# Redesigning a nanobody against a SWIM-type domain-containing protein

The target is a SWIM-type domain-containing protein from Nocardiaceae.

Target sequence: MVSASQPAAFGSTPWGKDWVRRVEPLAVTRPNPMLPRARGLVRNDAVVVEHNEIGQFRCVVSAGKKVETVIISLPRFTATEGKSVLCVLAHHPPSGASSGDLPDEVHAELVSRKMAPVPETVDTSCTCSGRVEPCLHATAATYAISLITDQTPAIALAVRGVDVLAATASNTLPPRWRLIDSLDSAAFFG

Starting nanobody, numbered sequentially: QVQLVESGGGSVQAGGSLRLSCVASGDNIRRYAFGWFRQAPGKEREGVAALLAGYRYAYYADSVKGRFTVSLDNAKNTVYLQMNSLKPEDTALYYCAASDDQSAYRIPPEDFDYWGQGTQVTVSA

Modelled complex:
């Protein structure tokens, strides 16, 4: 049984590894002391990731007495790309009990079709006054997102505008969670 | 198995704040997804906020984002809903719920297996 306690490593799947690579490029040949500090913030529950808007993560990072907000912005998939993503998903049905867990083969096929879940350009901003890019807070947010997408790959697609849970519900059951999100609870049941 | 007990409801004037608490029985509440739901008279139950406790991933309904914050205190086995800038339309019976499915970020109400009894929030104009 997998416990929801401390994770052993960041980027244990290709989904999370995409995020780790943004702060740990392969060509780095000397230690970067910010990385252990950032990982420590995540392991100490100092980072909360919020996803309320397509195209961005809003991350609240507590470091010492300061609380900073990191906005990480990604482009939405286009309508054509979104349909292709759904086509890929249809050819790799989930094998587990959770609809948020996607096979690594889905990730590989998306990359091969030039629809990588994490695009090469990702815009990051932080409320801190630091001049180092990425700052400690953005680095910590990136590690937090890597763990989230390792555990629940569907979030990697949802931020790009493809909601795997909504698509699954449309095929089998009414989208009850969508009713809650749409602010029109009278239109849906159950 | 988890048992959930809500508290912190009450009456407040518009613009006020309340903090709801949900005490969860168990040693490792980080393995659950927690949800806050509400039901106004004559309306269907709706999701307000969710927290994947093990990964500190939070999700909010559009009607409450920016005003409500979900959080977790591991030492107290307690999930909180901080409600600020309350409006009369926030008046409802608020429920805490939990699910074993930690990998889903948008969990329908029928997938939550554990429910509290609810706590009333009343916001007067």
């Amino acid at each position: 049984m997998v416990s929801a306690s401390q994770p052993a490593a960041f980027g244990s799947t290709p989904w999370g590894k995409d995020w780790v690579r943004r702060v740990e490029p392969l060509a780095v040949t000397r230690p970067n002391p910010m990385l252990p500090r950032a990982r420590g913030l995540v392991r100490n529950d100092a980072v909360v990731v919020e996803h309320n808007e397509i195209g961005q993560f809003r991350c609240v990072v507590s470091a010492g007495k300061k609380v900073e907000t990191v906005i990480i912005s990604l482009p939405r998939f286009t309508a054509t790309e979104g349909k292709s993503v759904l086509c890929v998903l249809a050819h790799h049905p989930p094998s587990g009990a959770s609809s948020g867990d996607l096979p690594d083969e889905v990730h590989a096929e998306l990359v091969s079709r030039k629809m990588a879940p994490v695009p090469e350009t990702v815009d990051t901003s932080c409320t801190c006054s630091g001049r180092v890019e990425p700052c400690l807070h953005a680095t910590a947010a990136t590690y937090a997102i890597s763990l989230i997408t390792d555990q629940t790959p569907a979030i990697a697609l949802a931020v790009r505008g493809v909601d795997v849970l909504a698509a699954t519900a449309s095929n089998t059951l009414p989208p009850r969670w969508r009713l809650i999100d749409s602010l029109d609870s009278a239109a849906f049941f159950g | 198995q988890v048992q959930l007990v809500e508290s912190g409801g009450g009456s407040v004037q518009a613009g006020g704040s309340l903090r709801l608490s949900c005490v969860a029985s168990g040693d490792n509440i980080r393995r659950y997804a927690f949800g806050w739901f509400r039901q106004a008279p004559g309306k269907e139950r709706e999701g307000v906020a969710a927290l994947l406790a093990g990964y500190r991933y939070a999700y909010y309904a559009d009607s409450v984002k920016g005003r409500f914050t979900v959080s977790l205190d591991n030492a107290k086995n307690t999930v909180y809903l901080q409600m600020n800038s309350l409006k009369p339309e926030d008046t409802a019976l608020y429920y805490c719920a939990a699910s074993d499915d930690q990998s889903a970020y948008r969990i329908p109400p029928e997938d939550f297996d554990y429910w509290g009894q609810g706590t009333q929030v009343t916001v007067s104009a």

All structures and binding changes here are computed predictions, unconfirmed by measurement.

## P108Y

Problem: What happens when tyrosine replaces the binder's CDR3 proline?

Solution: Computed binding goes up sharply, and the swap is kept. Neither residue steadily touches the target, so the effect seems indirect, perhaps through loop shape. The pose shifts: binder A53 and R56 reach target I148, while R56 loses its salt bridge to target D45.

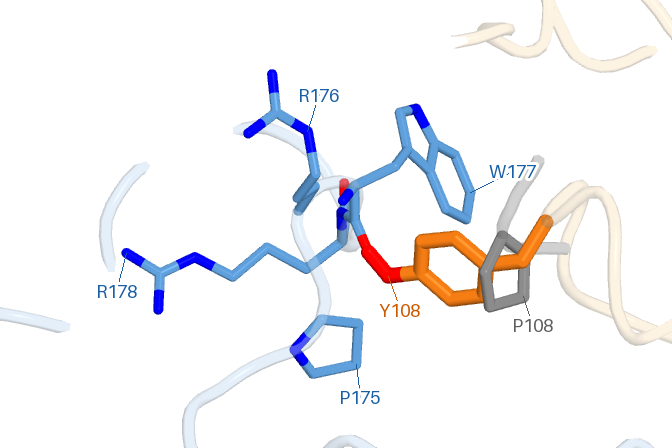
P108Y near target P175–R178, with the old side chain gray, the new orange and target residues blue. Throughout, dashed lines are the polar contacts of just the one model drawn; a bond that most other predictions lack is treated as absent in the text.

## R106Y

Problem: How does tyrosine fare in place of CDR3's arginine?

Solution: Predicted binding is greatly reduced. Both residues rest against target L165, and binder Y105 loses contact with target S99, which hardly explains so large a drop.

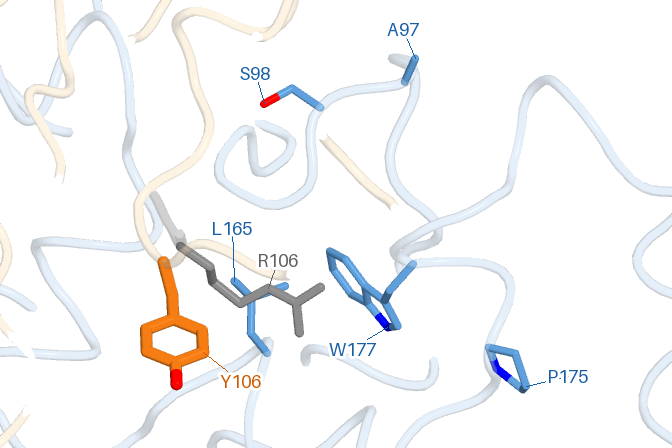
R106Y near target S98, L165 and W177.

## Y57N and Y59V

Problem: What if two CDR2 tyrosines become smaller residues?

Solution: The pair is strongly disfavored by the calculation, and no reliable pose emerges. Binder Y57 had covered target V49, H51, F57, I148 and I155, while Y59 touched H51. Removing both rings probably leaves this largely hydrophobic patch poorly filled.

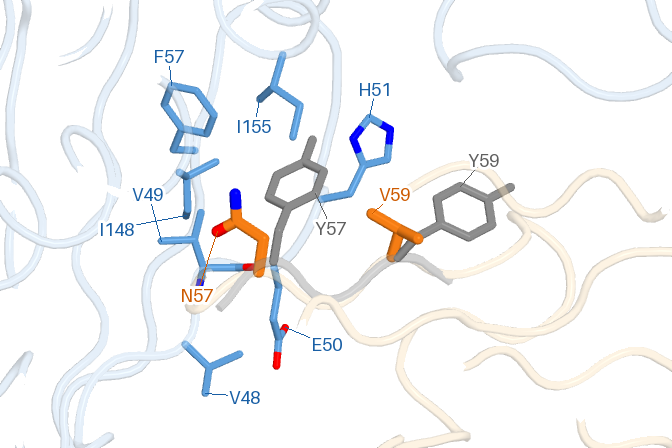
Y57N and Y59V laid onto the earlier pose, near target V49, H51 and I148.

## Y57F, A58L and D111L

Problem: How do three more hydrophobic residues fare, two in CDR2 and one in CDR3?

Solution: The modelled interface improves, and all three join the best design so far. Binder F57 keeps most of tyrosine's packing, though not its hydrogen bond to target H51. L58 retains the backbone bonds to target V49 and H51 and adds packing on V48. L111 only grazes the target, where aspartate had touched target S98. Added nonpolar contact may help, but the pose also moves, and no single swap can take credit.

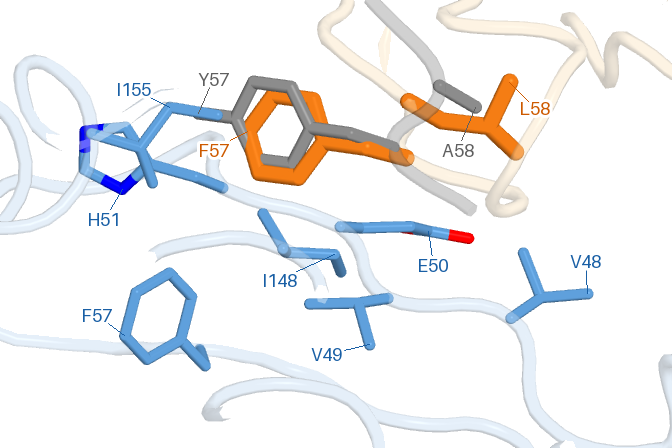
Y57F and A58L near target V48–H51, I148 and I155.

## F57S

Problem: What does serine do at this CDR2 position?

Solution: Computed binding goes down. Serine hydrogen-bonds to target H51 and still touches I148, but loses the ring's packing on V49, H51 and I155. Filling this patch apparently matters more than the polar bond.

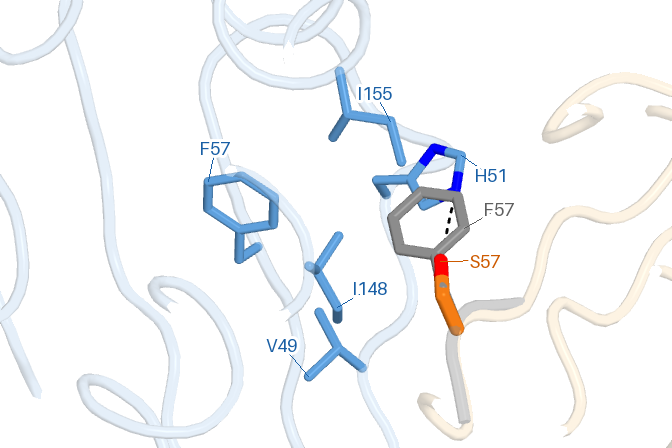
F57S near target V49, H51, I148 and I155.

## Y59W

Problem: What about a larger ring in CDR2?

Solution: The swap is predicted to be damaging. Tyrosine had leaned on target F189, whereas tryptophan merely brushes target H51 and N52. The extra bulk seems to find no snug seat.

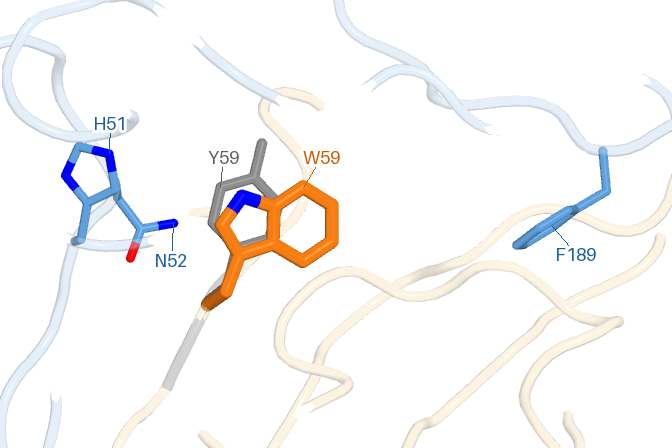
Y59W near target H51, N52 and F189.

## L52Y and Y105A

Problem: What follows when CDR2 gains a tyrosine and CDR3 loses one?

Solution: Predicted binding is severely reduced, with no dependable pose. Binder L52 had scarcely met the target, but Y105 lay across target T152, A154, I155, A158 and L165 and hydrogen-bonded to D163. Alanine cannot span that surface, a likely cost, though the new tyrosine may also interfere.

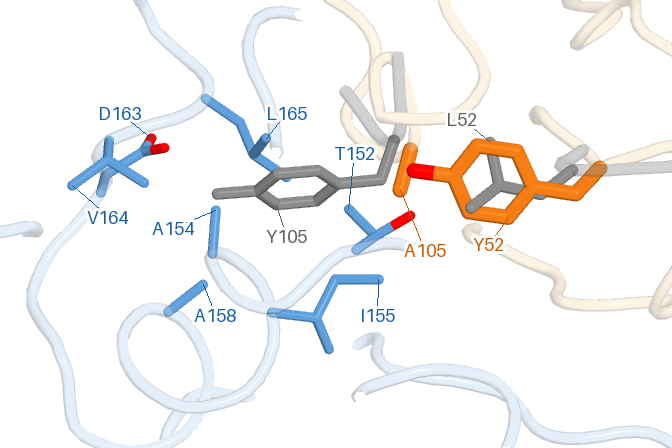
Y105A and L52Y near target T152, I155, D163 and L165.

## Y55V and R56N

Problem: How do two neighboring CDR2 positions respond to shorter side chains?

Solution: The pair is predicted to be advantageous and enters the best design so far. Tyrosine had touched only target Q151, but valine also reaches L147 and I148. Asparagine hydrogen-bonds to target D45 while preserving arginine's packing on V48 and backbone bond to V49. Together, the compact residues may let the loop sit closer.

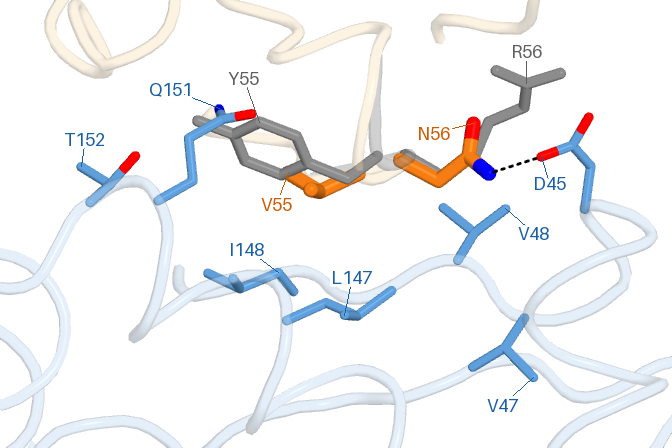
Y55V and R56N near target D45, V48, L147, I148 and Q151.

## L52M and N56V

Problem: What do methionine and valine bring to CDR2?

Solution: The modelled interface deteriorates. Methionine adds target I155 to leucine's contact with T152, but valine cannot make asparagine's hydrogen bond to target D45. Binder V55 also leaves target L147. The lost bond is a plausible cause, though it is not tested alone.

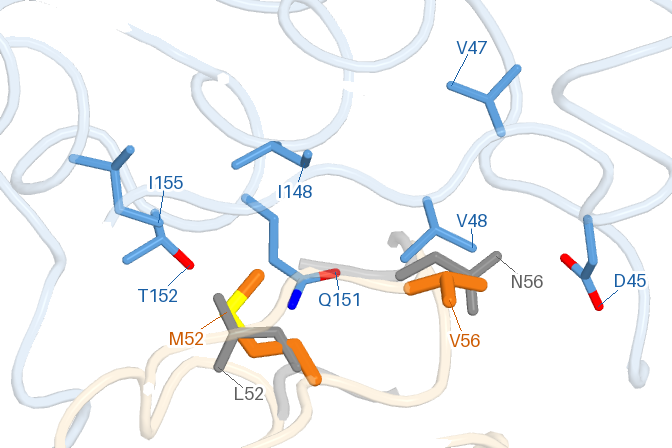
L52M and N56V near target D45, V48, T152 and I155.

## Y105R

Problem: How does arginine compare with tyrosine at this CDR3 position?

Solution: Computed binding goes down steeply, and the pose becomes uncertain. Arginine could in principle pair with target D163, but tyrosine both bonded to it and covered G100, T152, A154 and I155. This lone swap suggests that a flexible, charged chain is a poor substitute for the ring.

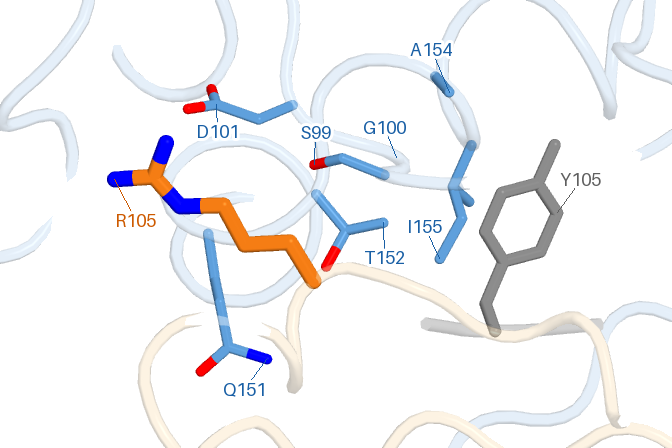
Y105R laid onto the earlier pose, near target G100, T152, A154 and I155.

## R30S and L58N

Problem: What happens with small polar residues in CDR1 and CDR2?

Solution: The calculation disfavors them. Serine gives up arginine's salt bridge to target D45. Asparagine keeps the backbone bonds to target V49 and H51 but loses leucine's packing on V48 and E50. Either loss could be responsible.

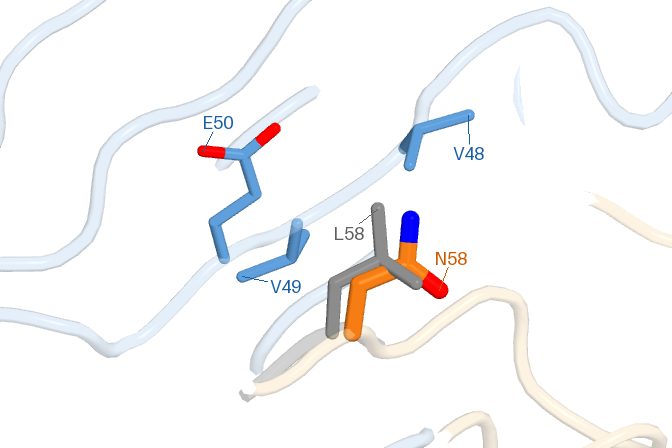
L58N near target V48, V49 and E50.

## V55E, F57I and D101E

Problem: How do two CDR2 swaps fare alongside a longer acid in CDR3?

Solution: They are predicted to be highly damaging, leaving no trustworthy pose. Glutamate brings charge to where valine met target L147 and I148, and isoleucine removes the ring from target V49, H51, I148 and I155. Both may be costly, and the effect of changing binder D101, which touched target S99, cannot be separated.

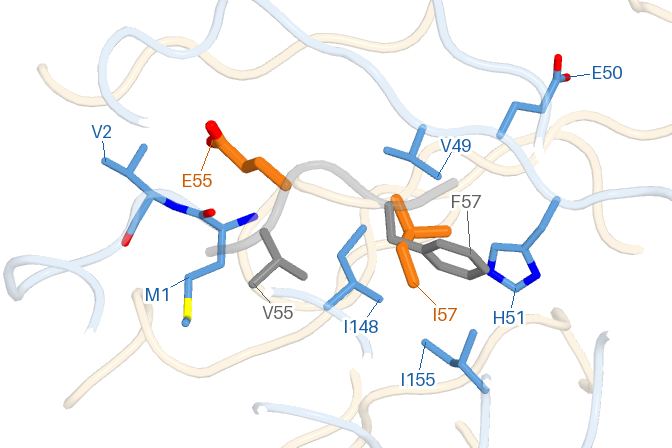
V55E and F57I near target V49, H51, I148 and I155.

## N56R and Y105I

Problem: What if arginine returns to CDR2 while isoleucine enters CDR3?

Solution: The modelled interface deteriorates badly, even though arginine forms a salt bridge with target D45. Isoleucine still touches target G100, A154 and I155 but loses T152 and the hydrogen bond to D163. Binder Y60 also loses packing on target E50 and N52. Hydrophobicity alone seems insufficient at binder position 105, although arginine may share the blame.

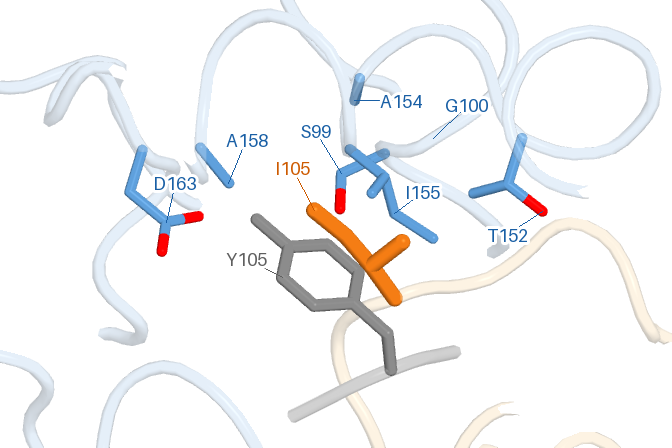
Y105I near target G100, T152, I155 and D163.

## R106Y in a new setting

Problem: How does this CDR3 swap behave in the best design so far?

Solution: Predicted binding is again reduced, though less severely. Arginine now forms a salt bridge with target D163, which tyrosine trades for packing on D163 and L165. Positive charge may suit this area, but the bridge cannot be the whole explanation, since the earlier drop occurred without one.

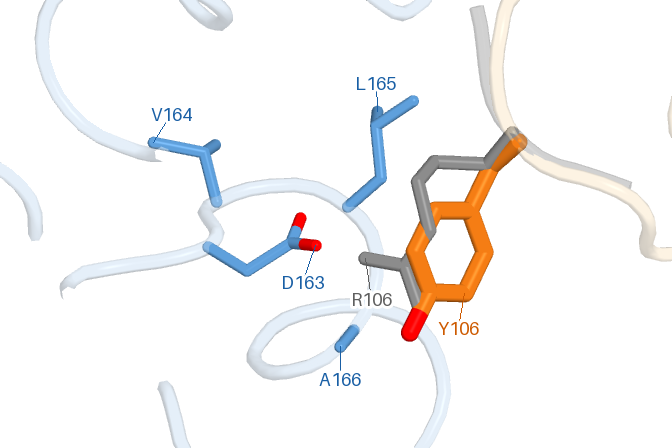
R106Y near target D163–A166.

## L52N

Problem: What does an amide do in place of this CDR2 leucine?

Solution: Computed binding goes down. Packing on target T152 gives way to a hydrogen bond with Q151, and binder Y108 loses target A166. The new bond apparently does not repay the lost packing.

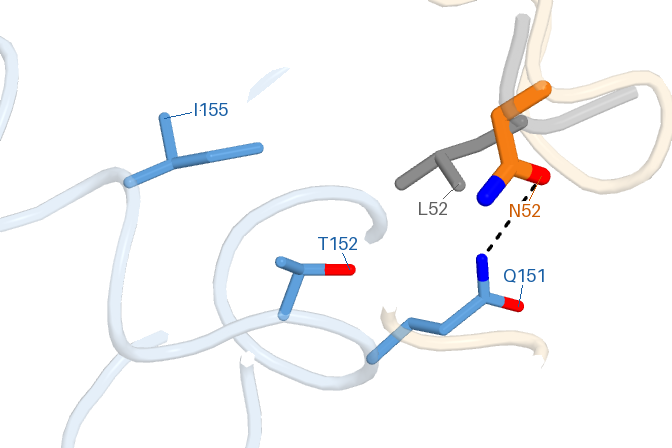
L52N near target Q151, T152 and I155.

## What this target wants

The best design overall carries Y55V, R56N, Y57F, A58L, P108Y and D111L. Its predicted binding is greatly improved over the start, with a confidently modelled interface.

Final sequence: QVQLVESGGGSVQAGGSLRLSCVASGDNIRRYAFGWFRQAPGKEREGVAALLAGVNFLYYADSVKGRFTVSLDNAKNTVYLQMNSLKPEDTALYYCAASDDQSAYRIYPELFDYWGQGTQVTVSA

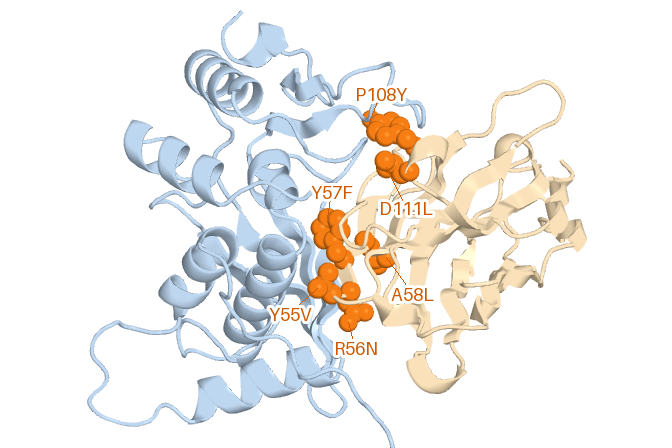
The final complex, with the target pale blue, the binder pale orange and changed side chains as orange spheres.

In CDR2, the predictions favor backbone pairing of binder positions 56 and 58 with the target's V49–H51 strand, and an aromatic ring at 57 against target V49, H51, I148 and I155. Compact nonpolar V55 and L58 flank that ring, though both are supported only by combined swaps. Binder R30, N56 and framework N74 supply polar partners for target D45, while framework Y60 and K65 hold target N52.

In CDR3, the predictions favor tyrosine at 105, covering target A154 and I155 while bonding to D163, and arginine at 106 beside that same acid. Tyrosine is also favored at 108, where it ends up against target L165 and A166.

They argue against losing the rings at binder positions 57 and 105, enlarging Y59, replacing L52 with asparagine, or exchanging R106 for tyrosine. At 52 and 57, a new hydrogen bond does not appear to make up for lost packing.